The target is a YokU family protein from Bacillaceae.

Target sequence: MNRSVNKDITCEWCGGKAFEGEGTVYWELPDGSRAIEITATPTVICKECEMAYQSDNVTKEIEDQLFLVDKKKIGSSISFKELMEVLDC

Starting binder sequence: GEIVLIPVGPIRVIIPFPNAEDREEKVEAIREALRELVDENGDDLSKDTIREIFRKIKEVAQSLGDPGVEIIINLRVYDDDGRRYRLNFRFR

All structures and binding effects described here are computed, and none has been measured.

We begin with Lys58Arg, Arg84Gln and Leu87Met in the binder, and predicted affinity for the target is maintained. Position 58 lies in the second helix, and the other two in the fourth strand. Neither the starting design nor this mutant settles into a reliable position on the target, so there are no contacts to compare. The starting design remains the baseline, the best design so far, on which each new mutant is built.

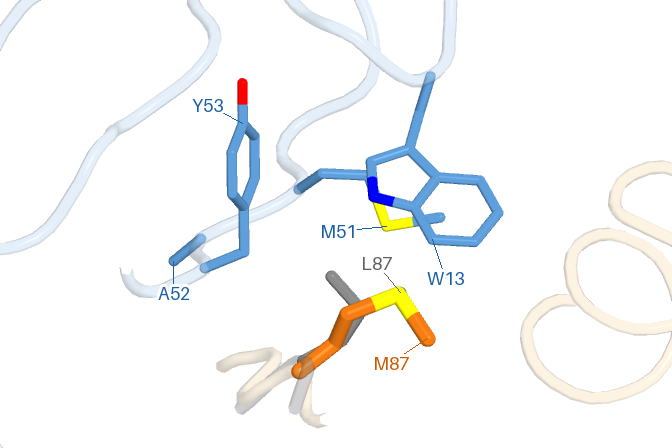
Leu87Met is shown with target Trp13, Met51, Ala52 and Tyr53, with the old side chain gray, the new one orange and target residues blue. Here and below, any dashes link polar atoms that lie close in one sampled model; only those that persist from model to model count as bonds in the text.

If we introduce Leu5His and Tyr85Val, what we see is steady predicted binding. The first strand gains a polar ring and the fourth loses an aromatic one, but the binder's placement is still uncertain. Neither substitution is kept.

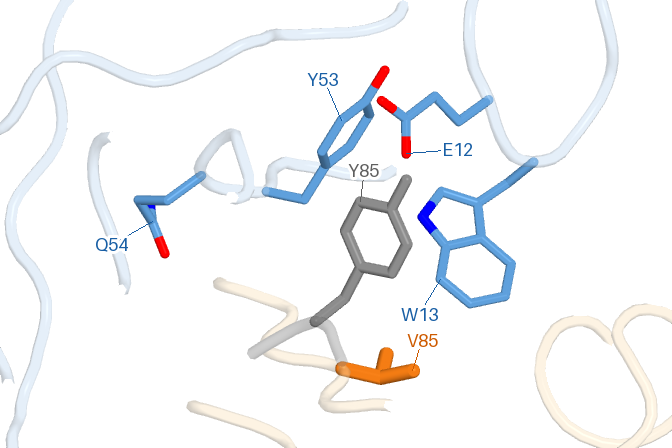
Tyr85Val is shown with target Glu12, Trp13, Tyr53 and Gln54.

The binder is next modified through Leu87Phe, and its computed affinity holds steady. A larger hydrophobic side chain on the fourth strand is not enough to define a binding mode, and leucine stays.

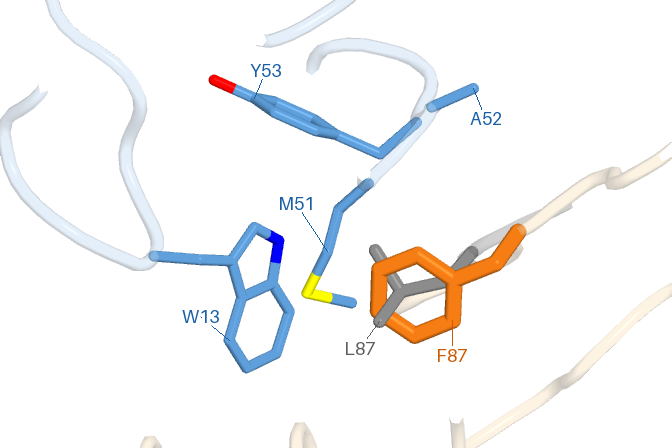
Leu87Phe is shown with target Trp13, Met51, Ala52 and Tyr53.

When introduced together, Ile14Val and Arg84Met have no appreciable effect on modelled binding. One trims a side chain on the second strand, and the other removes a charge from the fourth. The complex remains poorly defined, and the baseline stands.

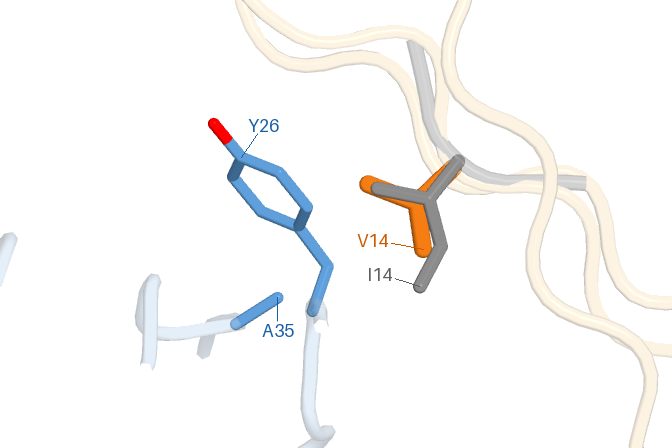
Ile14Val is shown with target Tyr26 and Ala35.

The mutant carrying Tyr85Ser and Asn88Phe is predicted to engage the target about as strongly as the baseline does. Both sit on the fourth strand, and neither is kept. Again no dependable interface appears, so the tie says little about what these positions would prefer in a docked binder.

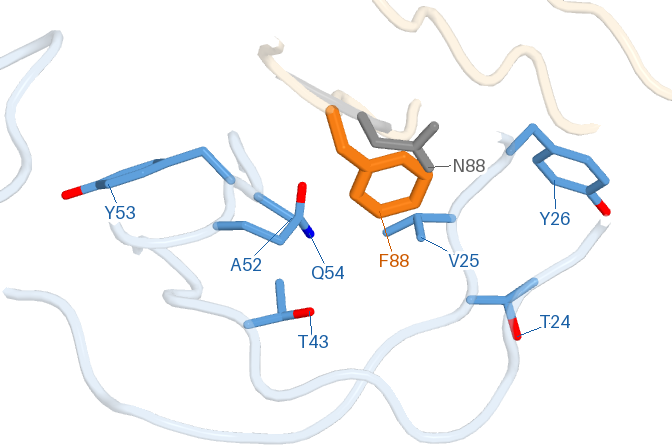
Asn88Phe is shown with target Val25, Tyr26, Ala52 and Tyr53.

Now take Asn74Ser with Tyr85Arg: predicted affinity improves. Where the baseline has no settled placement, this mutant docks. Ser74, on the binder's third strand, lies against target Tyr26 and hydrogen bonds to its backbone. Binder Arg85 forms a salt bridge with target Glu12 and rests on the neighbouring Trp13.

A short hydroxyl side chain can reach a backbone at close quarters, while arginine offers both a charge for a carboxylate and a flat surface for an aromatic ring. Either substitution could be responsible, and both enter the baseline.

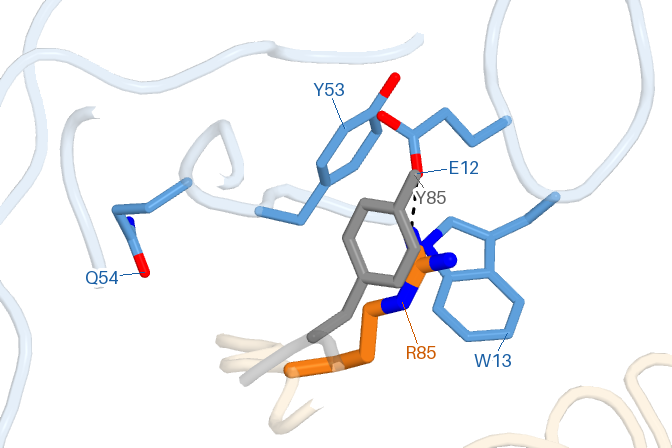
Tyr85Arg is shown with target Glu12, Trp13, Tyr53 and Gln54.

With Phe89Ala, we see looser predicted binding. Phe89, on the binder's fourth strand, has no persistent contact with the target, yet the mutant can no longer be placed reliably. Lost contacts cannot explain this. Perhaps the ring supports the binder's own fold, and so holds other side chains in position. Phenylalanine stays.

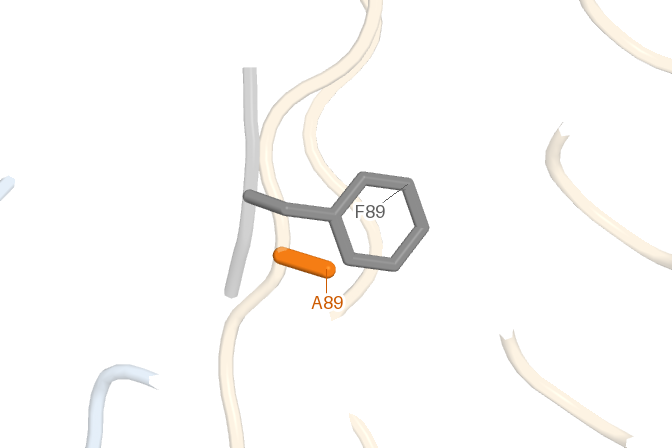
Phe89Ala is shown, with no target residue close enough to be drawn.

The binder is then altered through Arg86Tyr, and its computed affinity rises. At this fourth-strand position, arginine touches only target Trp27. Tyrosine lies along target Val25, Tyr26 and Trp27 and hydrogen bonds to the backbone of Glu28. Elsewhere, binder Arg51 gains contact with target Cys14.

The likely lesson is that this target strand suits a broad ring with a polar tip, which covers nonpolar surface and satisfies a backbone group at once. Tyr86 joins the baseline.

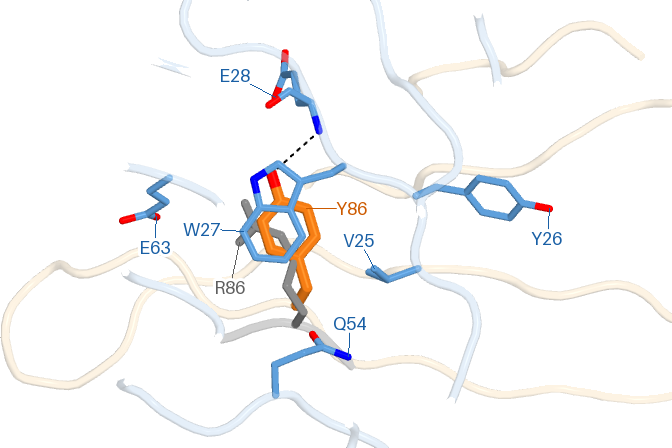
Arg86Tyr is shown with target Val25, Tyr26, Trp27 and Glu28.

Introduced as a group, Arg12Gln, Arg51Lys and Lys58Gln improve modelled binding. On the binder's second strand, Gln12 replaces arginine's packing and salt bridge to target Glu28 with a hydrogen bond. In the second helix, Gln58 likewise trades a salt bridge to target Glu50 for a hydrogen bond. Binder Lys51 keeps contact with target Cys14 and Met51, but gives up the packing and backbone hydrogen bond at Trp13.

Meanwhile, target Glu28 gains a contact from binder Ile14 and a further hydrogen bond from binder Tyr86. This rearrangement may outweigh the lost salt bridges, which are often worth little when exposed to water. We cannot divide the credit, and all three substitutions are carried forward.

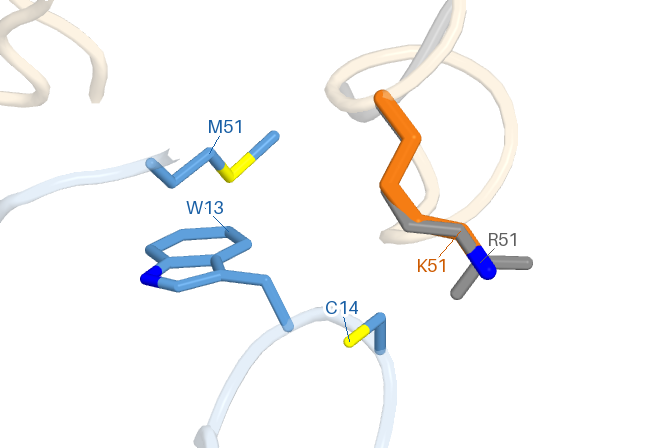
Arg51Lys is shown with target Trp13, Cys14 and Met51.

The mutant with Lys51Arg and Leu87Pro is predicted to engage the target far less strongly than the baseline does. The whole binder shifts. Its residue 87 leaves target Trp13 and Met51 for Tyr53 and Gln54, and its residue 51 leaves target Cys14 and Met51 for Trp13. Binder Phe89 moves onto the surface that Leu87 vacates, while binder Leu5, Ile14 and Phe54 all lose contacts.

Proline lacks a backbone NH and fits poorly within a strand, making it the natural suspect, although this pair alone cannot establish that. Both substitutions are dropped.

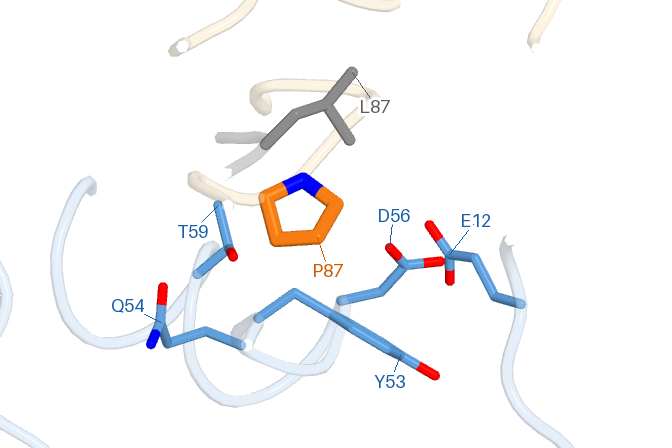
Leu87Pro is shown with target Glu12, Tyr53, Gln54 and Asp56, with the old binder laid onto the new pose.

Consider Leu5Met, Phe54Met and Arg76Lys: predicted affinity worsens. On the binder's first strand, Met5 preserves leucine's contacts with target Glu28, Arg34 and Ala35. In the second helix, Met54 still reaches target Met51 but no longer Glu50. On the third strand, Lys76 keeps the salt bridge to target Glu28 but loses arginine's packing against it.

Binder Asn88 gains a hydrogen bond to target Gln54, but binder Gln12 and Gln58 lose theirs, and Ile14 parts from target Glu28. Replacing two flat groups with slimmer chains may loosen the fit, though no single substitution can be blamed. The baseline is unchanged.

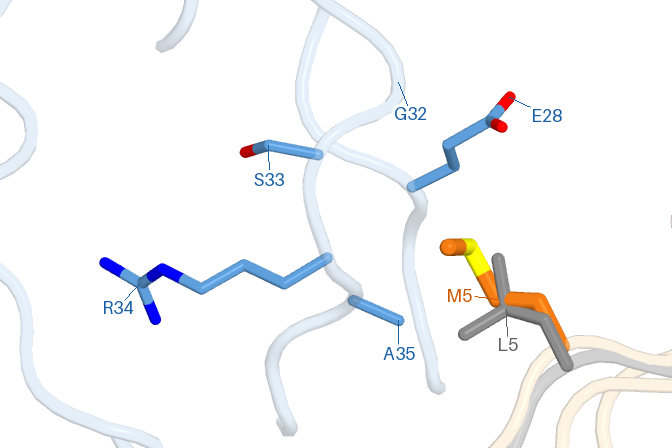
Leu5Met is shown with target Glu28, Arg34 and Ala35.

If we introduce Leu5Asn alone, we see much looser predicted binding. Asparagine makes a hydrogen bond to target Glu28 but gives up leucine's packing against Glu28, Arg34 and Ala35. The disturbance spreads: binder Ile14 slides from target Glu28 to Trp27, and binder Tyr86 loses target Val25 and its bond to the Glu28 backbone. New contacts with target Thr59 and Glu63 evidently do not compensate.

Even charged residues have nonpolar stems, and a hydrophobic side chain probably covers these better than a short amide can. Leu5 is retained.

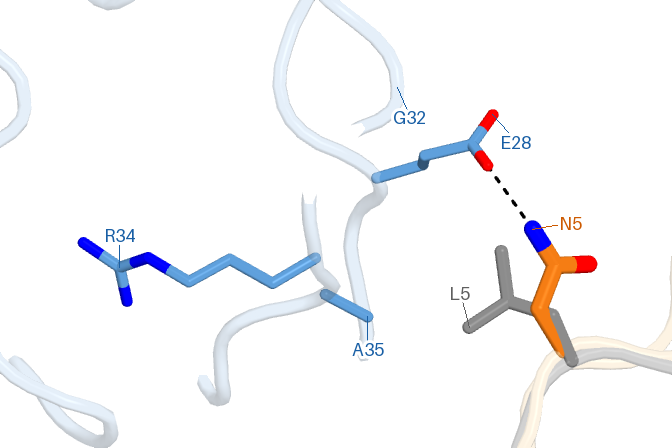
Leu5Asn is shown with target Glu28, Gly32, Arg34 and Ala35.

The binder is modified through Ser74Arg, and its computed affinity falls sharply. Serine's close fit against target Tyr26 and its bond to that backbone give way to a complex with no dependable arrangement. There is probably too little room here for a long side chain, which is consistent with the undocked designs that carry asparagine. Serine stays.

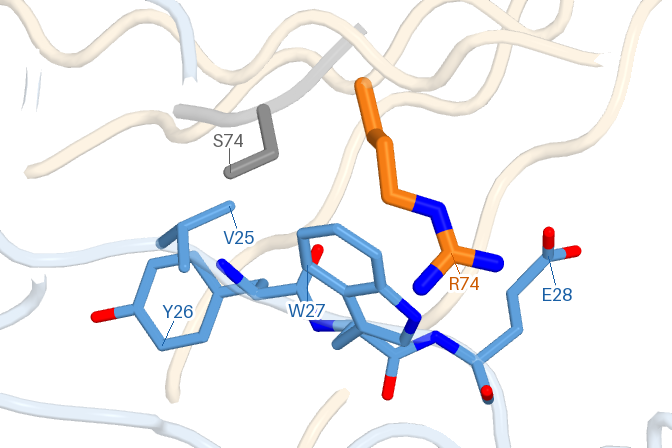
Ser74Arg is shown with target Val25, Tyr26, Trp27 and Glu28, with the mutant laid onto the baseline's pose.

When introduced into the fourth strand, Arg83Asp greatly impairs modelled binding. Binder Arg83 only grazes Asp56, Thr59 and Lys60 on a target helix, and aspartate makes no lasting contact. Binder Tyr86 also loses a hydrogen bond to target Glu28, and binder Asn88 loses one to the backbone of target Ala52.

A negative charge near target Asp56 may be repelled, unsettling the rest of the strand. Notice that a residue with little direct contact can still matter. Arg83 is kept.

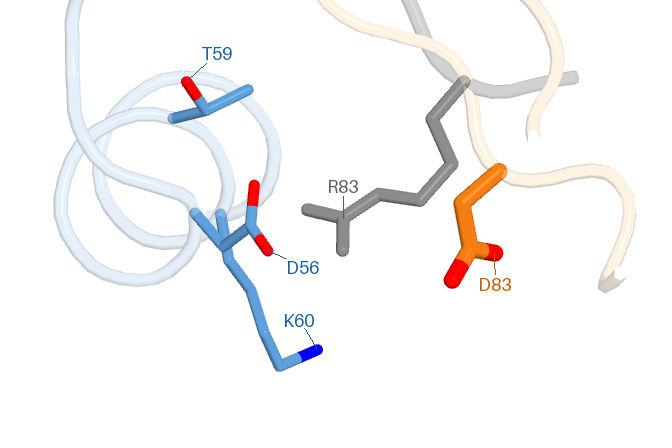
Arg83Asp is shown with target Asp56, Thr59 and Lys60.

The mutant with only Lys51Arg is predicted to engage the target about as strongly as the baseline does. Either long, basic side chain reaches from the binder's helix to target Cys14 and Met51, and the only loss is binder Leu5's contact with target Ala35. Lysine stays. Because Lys51Arg is tolerated alone, we can infer that proline drives the large predicted loss in the earlier pairing with Leu87Pro.

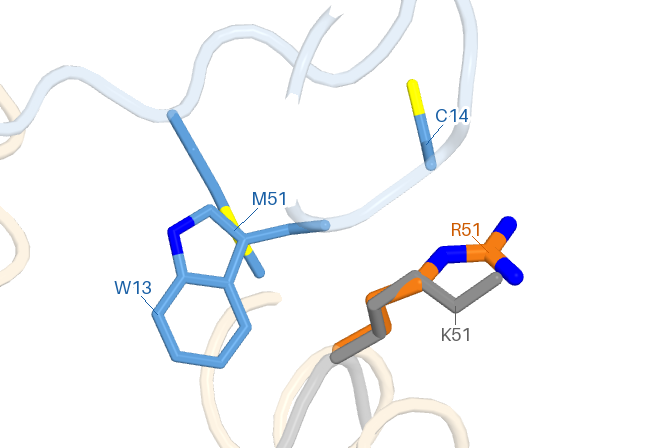
Lys51Arg is shown with target Trp13, Cys14 and Met51.

Next come Phe54Met and Asp66Ser, and predicted affinity worsens. Binder Phe54 rests on target Glu50 and Met51, whereas methionine here holds neither. Position 66, in a binder loop, stays clear of the target in both forms. Binder Arg83 gains a salt bridge with target Asp56, but binder Lys51 loses target Met51, and binder Gln58 loses its bond to target Glu50.

Both mutants containing Phe54Met fare worse, suggesting that the ring braces this helix against the target, although the substitution is never tested alone. The pair is discarded.

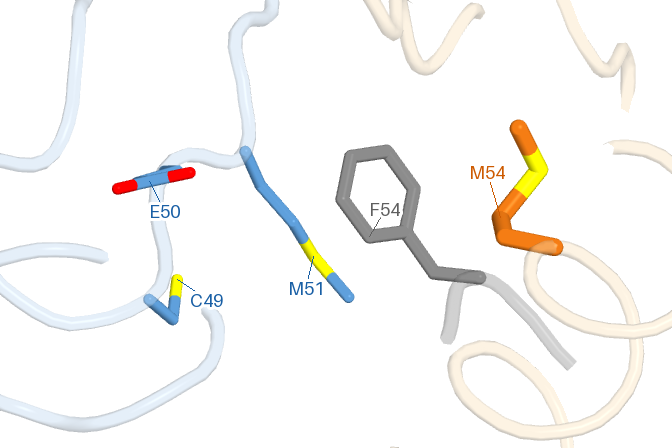
Phe54Met is shown with target Cys49, Glu50 and Met51.

If we introduce Lys51Leu and Phe91Val, we see tighter predicted binding. Binder Leu51 keeps contact with target Cys14 but not Met51, and binder Leu5 loses target Ala35. Position 91, on the fourth strand, makes no sustained target contact before or after.

The contacts do not explain the gain. Leucine may suit the nonpolar surroundings of target Cys14 better than a charged residue does, or valine may adjust the binder's own packing. Both are carried forward.

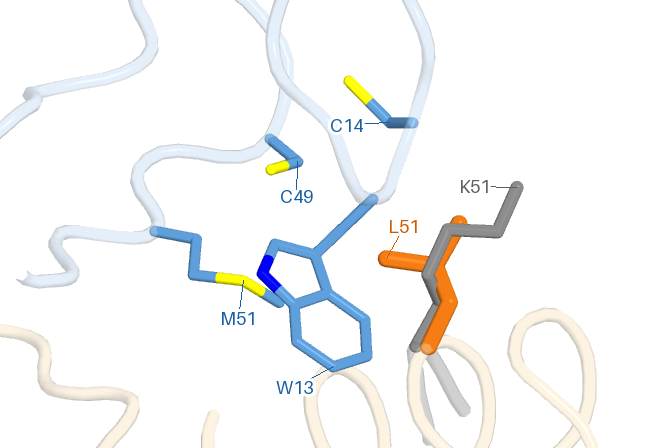
Lys51Leu is shown with target Trp13, Cys14, Cys49 and Met51.

This mutant is the best design overall, with a confidently modelled interface and far better predicted binding than the start. It carries Arg12Gln, Arg51Leu, Lys58Gln, Asn74Ser, Tyr85Arg, Arg86Tyr and Phe91Val.

Final binder sequence: GEIVLIPVGPIQVIIPFPNAEDREEKVEAIREALRELVDENGDDLSKDTILEIFRKIQEVAQSLGDPGVEIIISLRVYDDDGRRRYLNFRVR

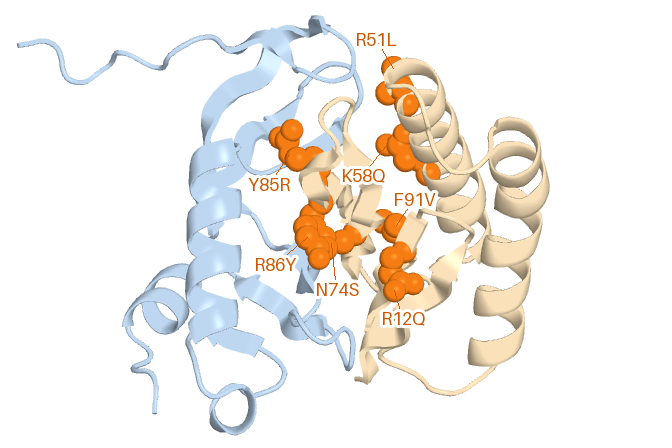
The whole final complex is shown with the target pale blue, the binder pale orange and the side chains that differ from the start as orange spheres.

What does this target want from a binder? Along its strand from Val25 to Glu28, the predictions favor a small hydrogen-bonding residue at binder position 74, tyrosine at 86, and a hydrophobic residue at 5 reaching toward target Arg34. In the final model, binder Ile3, Ile14, Pro16 and Ile72 surround target Tyr26, while binder Gln12, Arg76 and Arg84 supply polar partners for target Glu28.

Around target Trp13, Cys14 and Met51, the predictions favor nonpolar cover from binder Ile50, Leu51, Phe54 and Leu87, along with an intact fourth strand, whose Asn88 pairs with the backbone of target Ala52. They also favor positive charge at binder positions 83 and 85, facing target Asp56 and Glu12.

The predictions argue against bulk at binder position 74, negative charge at 83, a short polar side chain at 5 and, by inference, proline at 87. They also caution against removing the ring at 89, even though it lies off the interface, and less certainly the ring at 54.